# Antibody Fv design against a TetR/AcrR family regulator

The target was a TetR/AcrR family transcriptional regulator, the nem operon repressor from Micromonosporaceae.

Target sequence: MARTREFDLDTAVDAAMGVFRAKGYEGASMRDLAEATNLGSGSLYAAFGSKEGLYLAALDRYRHGTPPHW

Starting Fv, numbered sequentially along each chain: VH: QVQLQQPGAELVKPGASVKVSCKASGYSSTLAILYWVKQRPGQGLEWIGRIVLNRDDTNYNQKFKGKATLTVDKSSSTAYMQLSSLTSEDSAVYYCAILFTIGDDLYIYWGQGTSVTVSS VL: DIVMTQSQKFMSTSVGDRVSVTCKASQNIDDLVAWYQQKPGQSPKALIYSASTRLSGVPDRFTGSGSGTDFTLTISNVQSEDLAEYFCQQLESIPPTFGAGTKLELK

Predicted structure:
Amino acid sequence: MARTREFDLDTAVDAAMGVFRAKGYEGASMRDLAEATNLGSGSLYAAFGSKEGLYLAALDRYRHGTPPHW
Amino acid sequence: QVQLQQPGAELVKPGASVKVSCKASGYSSTLAILYWVKQRPGQGLEWIGRIVLNRDDTNYNQKFKGKATLTVDKSSSTAYMQLSSLTSEDSAVYYCAILFTIGDDLYIYWGQGTSVTVSS
Amino acid sequence: DIVMTQSQKFMSTSVGDRVSVTCKASQNIDDLVAWYQQKPGQSPKALIYSASTRLSGVPDRFTGSGSGTDFTLTISNVQSEDLAEYFCQQLESIPPTFGAGTKLELK
Repeated sequence: MARTREFDLDTAVDAAMGVFRAKGYEGASMRDLAEATNLGSGSLYAAFGSKEGLYLAALDRYRHGTPPHW
Repeated sequence: QVQLQQPGAELVKPGASVKVSCKASGYSSTLAILYWVKQRPGQGLEWIGRIVLNRDDTNYNQKFKGKATLTVDKSSSTAYMQLSSLTSEDSAVYYCAILFTIGDDLYIYWGQGTSVTVSS
Repeated sequence: DIVMTQSQKFMSTSVGDRVSVTCKASQNIDDLVAWYQQKPGQSPKALIYSASTRLSGVPDRFTGSGSGTDFTLTISNVQSEDLAEYFCQQLESIPPTFGAGTKLELK
């Protein structure tokens, strides 16, 4: 269901942010991001459209705060 | 079977606006986004923006901010792109494309395109 | 914006040949490239993403290779239905820009 997918994406975005903080934007490969989020590269592409799209989603979630599960 | 239905053509006057629809059906995925792409005759493809179908999140090519507005009607699974303040430079074929996964497999399907003609 | 350059606008080939379409990115994009086919009067069809991963239903005579800035789409055993225009697209940054295209024509 769409609501469950949104929760999964929020978790993925949080994990991706961890990679971006550890390696920087350019240092984070899509392989690193796939491993950290536990999603295939196709799923990351389908959800975010590009590496920068994923990064912007991570920044937005980080800046605006979300329910505290991190 | 996935289908993206777009109107075939729109004839509009300079300065007006047009709203192009893209009705998505037949896909079954929890991850789906929809892109809009512009193609002028004899030119390549220009990415306009994308919208996450179930969250109304958008990203735009900066070139198209102010020109294009992307929305979605979740109840009908229909995405819309509104083009404002039309000029002859906006005459093009506009495609929508849906991106989704089943398992680990990525699927990308394109609509047939809408030919927008801006003419006085 | 990242520029994707397809230096050959046209390429001539014959059925049964092996042809390679090239694409160069203006900066390192790792393997973040996709390839599309567009036949006259039709919408684009996605062939490959992540430089070398074929989408479902794409014949295995289509292969992608490369990383960094230089990418290649190779069509082995060209068929008449492969005569089309081919575009690369970078998946690194917004906007995920396309190359200008390479038209594959019959000799």

All structures and binding outcomes here were predicted, and none came from experiment.

## Heavy-chain Leu31Phe/Thr101Ile/Gly103Leu

Leu31Phe/Thr101Ile/Gly103Leu made predicted affinity far lower than that of the starting design. In CDR-H1, Leu31 had rested against target Arg5, Leu9 and Ala47, while Thr101 and Gly103 in CDR-H3 lay by target Ser43. The variant could not be placed reliably. The larger side chains may have crowded the interface, but none could be blamed individually.

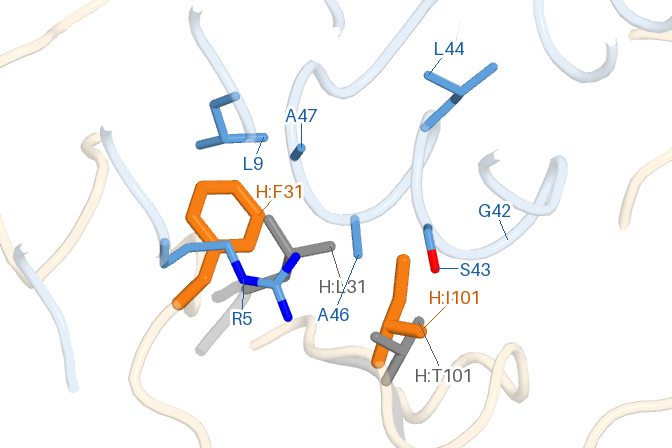
Heavy-chain Leu31Phe/Thr101Ile overlaid on the earlier pose near target Arg5, Leu9 and Ser43, with old side chains gray, new ones orange and target residues blue. The close-ups each come from a single predicted structure, whose polar contacts are dashed; the description keeps to bonds found in a majority of the models.

## Heavy-chain Thr101Ser with light-chain Glu92Asp

Predicted binding improved with Thr101Ser/Glu92Asp, and this variant became the current lead. Ser101 added a hydrogen bond to target Ser43, and nearby heavy-chain Gly103 and Asp104 bonded to target Ser43 and Gly40, respectively. In CDR-L3, Asp92 lost the glutamate's packing against target Tyr25 but kept its hydrogen bonds. Smaller polar side chains may have let the loops settle closer, though neither mutation was tested alone here.

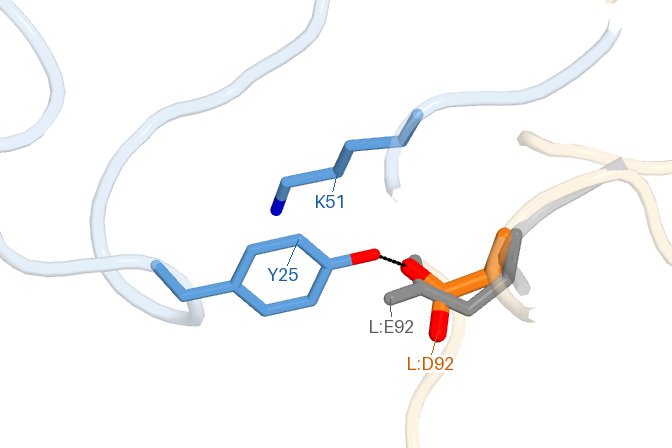
Light-chain Glu92Asp beside target Tyr25 and Lys51.

## Heavy-chain Thr30Gly

Thr30Gly left predicted binding unchanged. In the current lead this CDR-H1 threonine had no persistent target contact, and glycine only grazed target Arg5, so there was apparently little to lose.

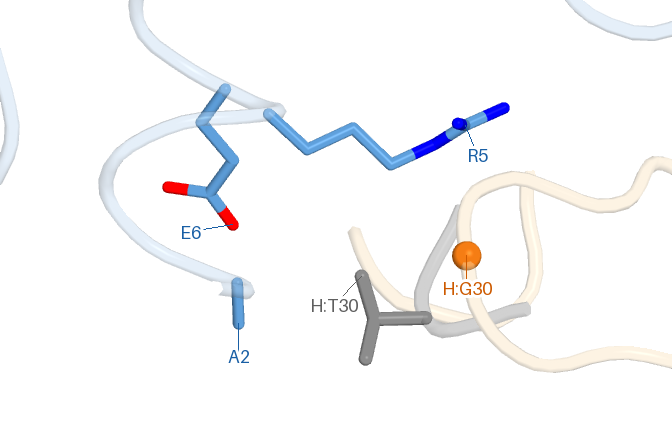
Heavy-chain Thr30Gly near target Ala2, Arg5 and Glu6.

## Heavy-chain Gly103Gln with light-chain Asp92His

The Gly103Gln/Asp92His variant was less likely to bind, by the model. Gln103 lost glycine's backbone hydrogen bond to target Ser43. His92 leaned against target Tyr25 but gave up the side-chain bond to it and the backbone bond to target Lys51. Either loop's loss of polar contacts could have been responsible.

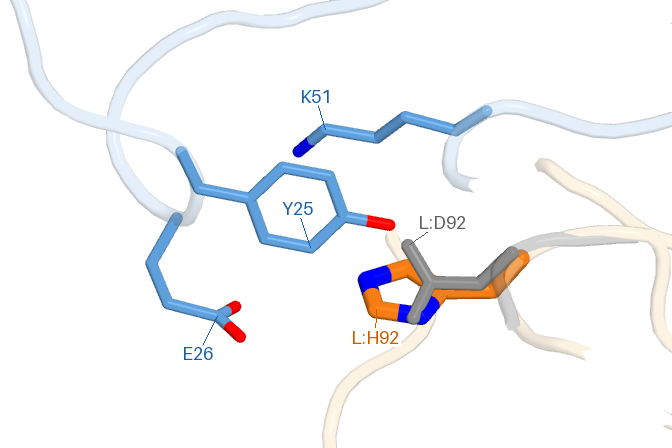
Light-chain Asp92His with target Tyr25, Glu26 and Lys51.

## Light-chain Leu32Met

Leu32Met gave higher predicted affinity and was carried forward. This CDR-L1 position kept its packing with target Met30 and Lys51 but no longer reached target Tyr45. Light-chain Ser50 gained a hydrogen bond to target Ser41, while heavy-chain Ser101 lost its bond to target Ser43. Flexible, unbranched methionine may have fitted better, although the contacts did not clearly explain the gain.

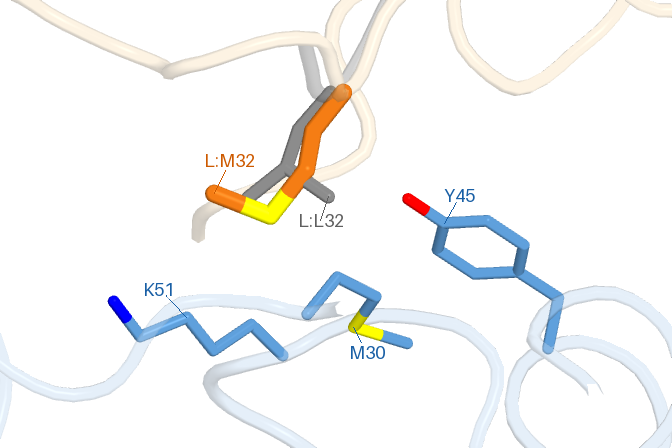
Light-chain Leu32Met among target Met30, Tyr45 and Lys51.

## Heavy-chain Ser28Thr

Predicted affinity stayed level with Ser28Thr. Neither residue at this CDR-H1 position made lasting contact with the target, so the added methyl group probably had nothing to engage.

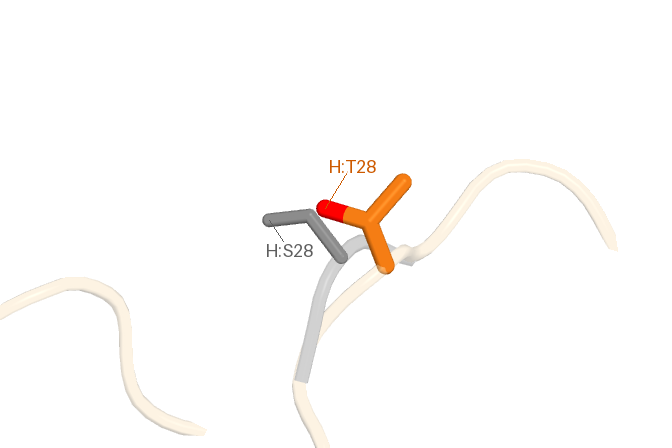
Heavy-chain Ser28Thr, with no target residue close enough to draw.

## Heavy-chain Arg55Leu/Ser101Gln/Asp104Leu

Arg55Leu/Ser101Gln/Asp104Leu sharply reduced predicted binding. Arg55 in CDR-H2 had been free of the target, and Ser101 had only brushed it, but Asp104 had hydrogen-bonded to the target Gly40 backbone and to target Ser43. No dependable complex emerged for the variant. Leucine's side chain cannot make such bonds, which made Asp104Leu a plausible cause, as was crowding by Gln101.

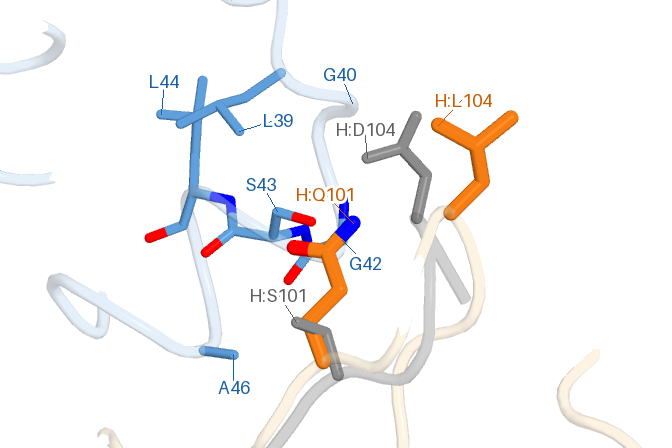
Heavy-chain Ser101Gln/Asp104Leu overlaid on the earlier pose near target Gly40, Gly42, Ser43 and Ala46.

## Heavy-chain Thr30Glu

Thr30Glu made no appreciable difference to predicted binding. Glutamate could in principle pair with target Arg5, but like threonine it only skimmed that residue and formed no salt bridge.

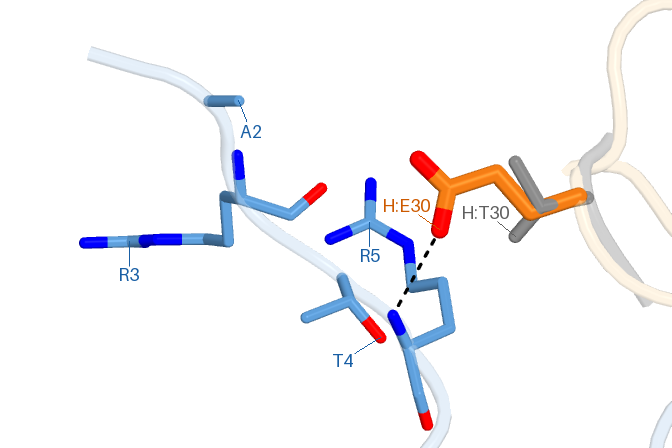
Heavy-chain Thr30Glu near target Arg3, Thr4 and Arg5.

## Light-chain Ser93Asp/Ile94Arg

With Ser93Asp/Ile94Arg in CDR-L3, the Fv was much less likely to bind, by the model. Arg94 formed a salt bridge with target Glu52 but lost isoleucine's backbone hydrogen bond to it. Asp93, replacing a loosely engaged serine, bonded to target Tyr25 while light-chain Asp92 lost its side-chain bond there. Asp93 also put negative charge beside target Glu52. Repulsion and disturbed hydrogen bonding may have outweighed the new attraction.

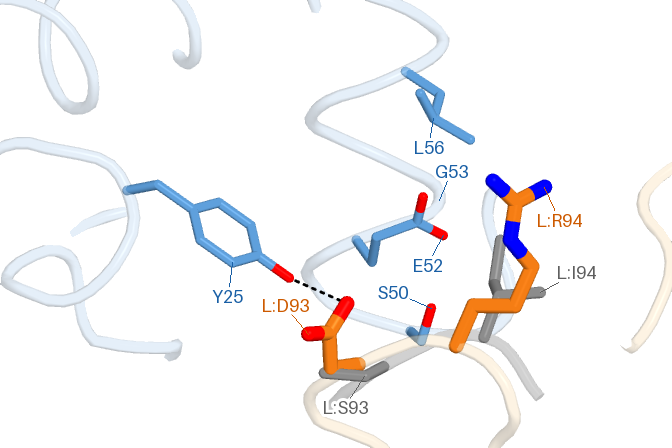
Light-chain Ser93Asp/Ile94Arg with target Tyr25 and Glu52.

## Heavy-chain Ser28Thr/Val52His with light-chain Pro96Leu

Predicted binding was unchanged by Ser28Thr/Val52His/Pro96Leu. None of the old residues had held a stable target contact. His52 in CDR-H2 now bonded to the target Ala47 backbone, and Leu96 in CDR-L3 met target Ser50, while Thr28 stayed clear. These extra contacts were not enough to displace the current lead.

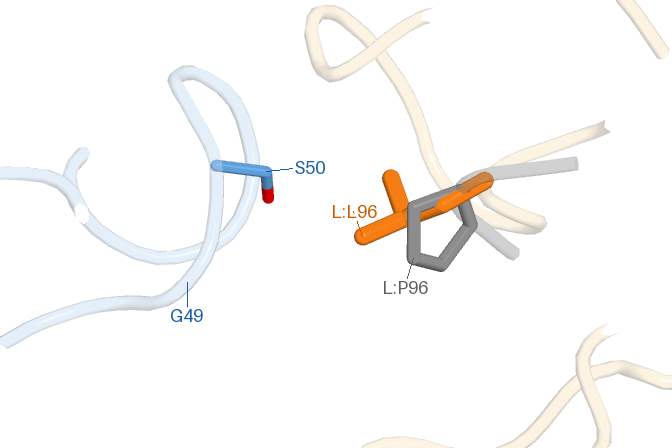
Light-chain Pro96Leu beside target Gly49 and Ser50.

## Heavy-chain Ile33Ser/Val52His with light-chain Pro96Leu

Ile33Ser/Val52His/Pro96Leu improved predicted binding, and all three mutations entered the current lead. Ile33 in CDR-H1 had lain across target Ala46, Ala47 and Phe48, whereas Ser33 bonded to the Ala46 backbone through both its hydroxyl and its own backbone. Heavy-chain Arg50 gained bonds to the target Ala47 and Phe48 backbone. His52 sat against target Ala47, and Leu96 against target Ser50.

The previous variant had also carried Val52His/Pro96Leu, so the comparison pointed to Ile33Ser, at least in their company. Removing bulk probably opened access to the backbone at the end of this target helix.

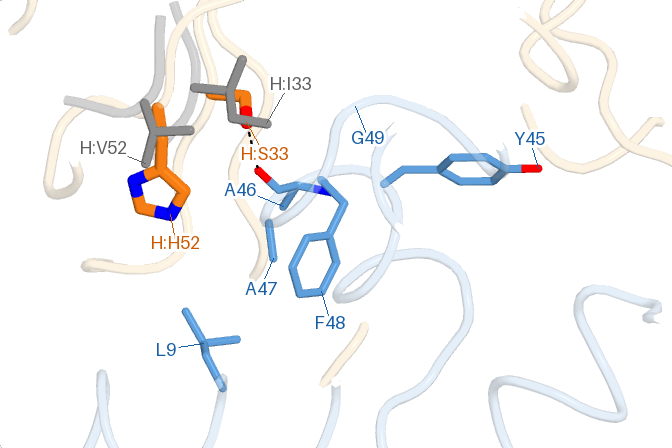
Heavy-chain Ile33Ser/Val52His with target Ala46, Ala47 and Phe48.

## Heavy-chain Arg55Thr

Arg55Thr left predicted affinity about the same. In the current lead, Arg55 formed a salt bridge with target Asp10, which threonine could not replace. The bridge therefore seemed dispensable, or was offset by a regained backbone bond between light-chain Asp92 and target Lys51.

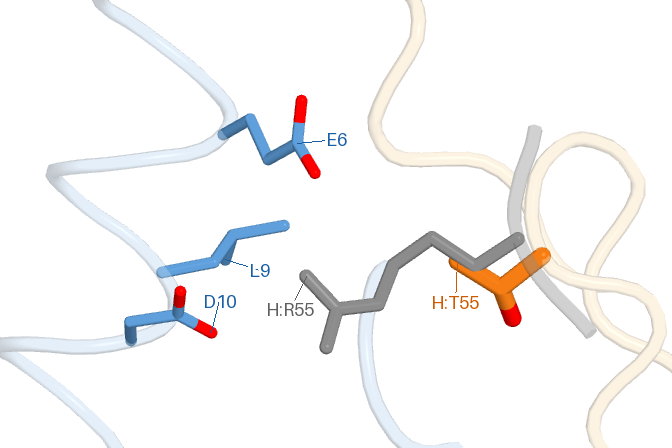
Heavy-chain Arg55Thr near target Glu6, Leu9 and Asp10.

## Heavy-chain Thr30Pro/Tyr35Glu

The model rated Thr30Pro/Tyr35Glu about as likely to bind as the current lead. Pro30 stayed against target Arg5 but lacked the hydrogen bond that Thr30 made in this lead. Glu35 lost tyrosine's bond to the target Gly49 backbone. Neither bond appeared essential.

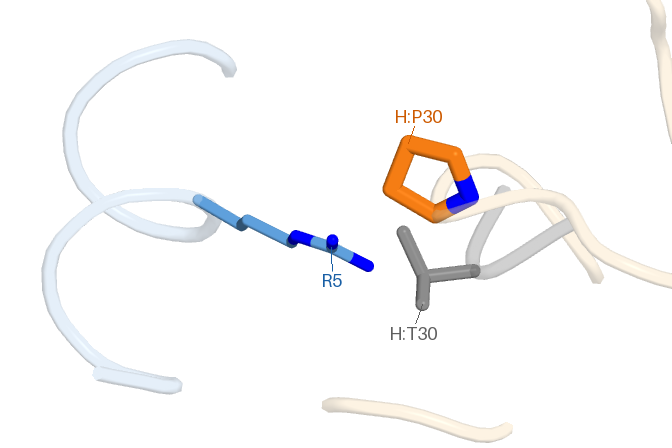
Heavy-chain Thr30Pro beside target Arg5.

## Heavy-chain Ser33Gly

Predicted binding held steady with Ser33Gly. The hydroxyl bond disappeared, but the backbone-to-backbone bond with target Ala46 survived. This suggested that small size mattered more here than the hydroxyl.

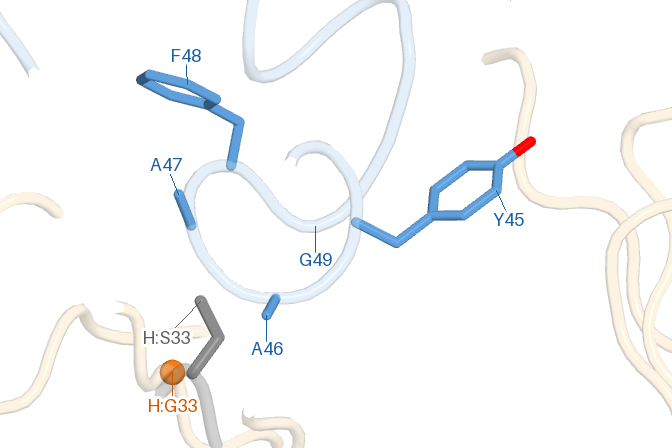
Heavy-chain Ser33Gly near target Ala46, Ala47 and Phe48.

## Heavy-chain Tyr35Ser/Phe100Met

Tyr35Ser/Phe100Met did not shift predicted affinity. Ser35 no longer reached the target Gly49 backbone, again suggesting that this bond was optional. In CDR-H3, Met100 made only glancing contact with target Ala46, as phenylalanine had.

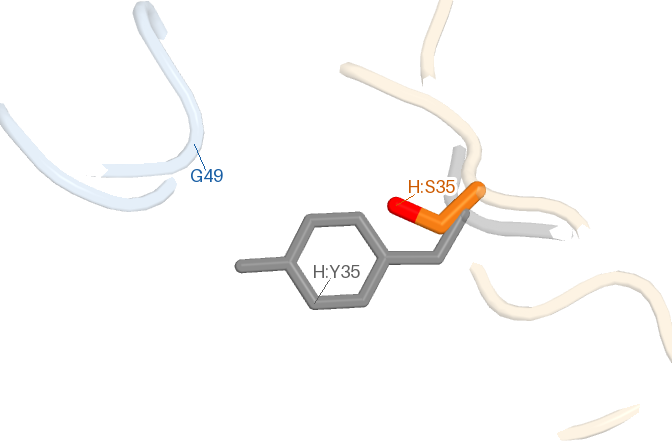
Heavy-chain Tyr35Ser near target Gly49.

## Heavy-chain His52Tyr with light-chain Ser50Phe/Leu91Glu

Predicted affinity was far lower for His52Tyr/Ser50Phe/Leu91Glu. Tyr52 added contacts with target Ala47 and Phe48, but heavy-chain Ser33 lost its backbone bond to target Ala46. Phe50 in CDR-L2 traded serine's bond to target Ser41 for packing with target Met30, Ser41 and Tyr45. Glu91 kept leucine's contacts but put a charge against the target Tyr45 ring. Burying that charge, or wedging in the aromatics, may have cost more than the packing returned.

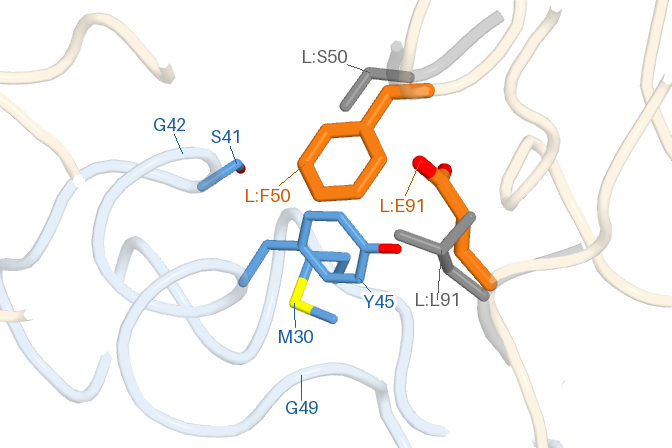
Light-chain Ser50Phe/Leu91Glu with target Met30, Ser41 and Tyr45.

## Heavy-chain Leu31Arg/Arg50Asn with light-chain Asp30Asn

Leu31Arg/Arg50Asn/Asp30Asn greatly reduced predicted binding. Arg31 touched target Ala47 but abandoned leucine's contacts with target Arg5, Leu9 and Ser43. The shorter Asn50 lost arginine's bonds to the target Ala47 and Phe48 backbone. In CDR-L1, Asn30 gained bonds to the target Glu26 and Ala28 backbone. The heavy-chain losses seemed the likelier cause, though their shares could not be separated.

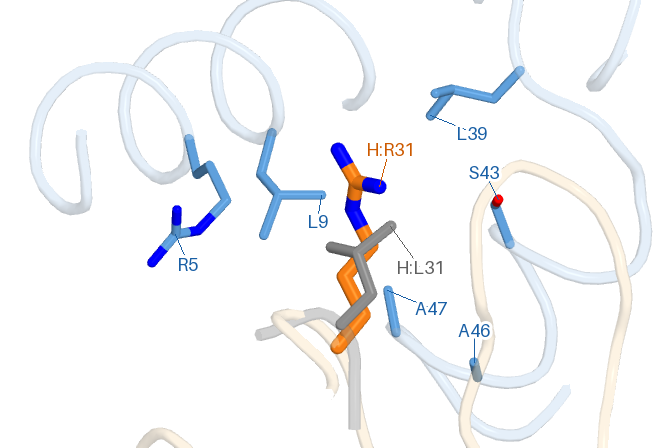
Heavy-chain Leu31Arg near target Arg5, Leu9, Ser43 and Ala47.

## Heavy-chain Ser101Thr

Restoring threonine with Ser101Thr left predicted binding unchanged. Thr101 still touched target Ser43, but the current lead's hydrogen bonds from heavy-chain positions 101 and 104 were lost. New packing by heavy-chain Tyr35 and Leu99 may have compensated. The result cautioned against crediting the earlier gain to Thr101Ser alone.

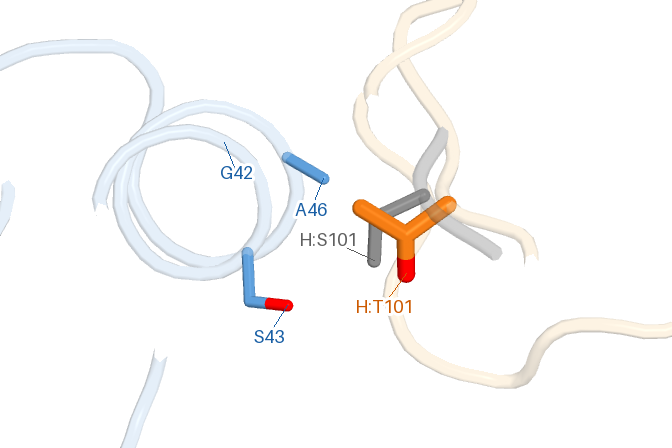
Heavy-chain Ser101Thr with target Gly42, Ser43 and Ala46.

## The final design and what the predictions favored

The best design carried heavy-chain Ile33Ser/Val52His/Thr101Ser and light-chain Leu32Met/Glu92Asp/Pro96Leu. Its interface was confidently modelled, and its predicted binding was far better than at the start.

Final sequence: VH: QVQLQQPGAELVKPGASVKVSCKASGYSSTLASLYWVKQRPGQGLEWIGRIHLNRDDTNYNQKFKGKATLTVDKSSSTAYMQLSSLTSEDSAVYYCAILFSIGDDLYIYWGQGTSVTVSS VL: DIVMTQSQKFMSTSVGDRVSVTCKASQNIDDMVAWYQQKPGQSPKALIYSASTRLSGVPDRFTGSGSGTDFTLTISNVQSEDLAEYFCQQLDSIPLTFGAGTKLELK

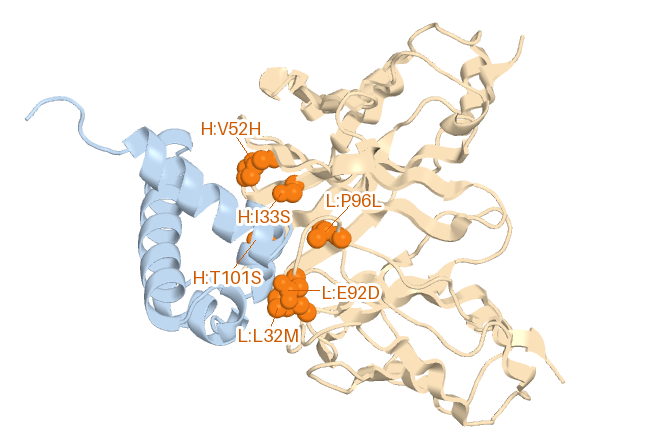
The final complex, with the target pale blue, the binder pale orange and side chains that differ from the start as orange spheres.

The predictions favored close approach to the target stretch from Gly40 to Glu52. On the heavy chain, that meant serine or glycine at 33, Arg50 reaching the target backbone, His52 beside target Ala47, serine or threonine at 101, and Gly103 and Asp104 near target Ser43. Nonpolar packing came from heavy-chain Leu31 and Leu106 and light-chain Met32, Leu91 and Leu96. Light-chain Ser50, Asp92 and Ile94 supplied hydrogen bonds to target Ser41, Tyr25 and Glu52, respectively. Heavy-chain positions 28, 30, 35, 55 and 100 tolerated change.

The predictions disfavored variants that added bulk near target Ser43, put charges in place of heavy-chain Leu31 or light-chain Leu91, or placed an acid at light-chain 93 beside target Glu52. These warnings all came from combined mutations and remained inferences. Overall, the model preferred a snug fit with access to the target backbone, and extra contacts alone did not ensure higher predicted affinity.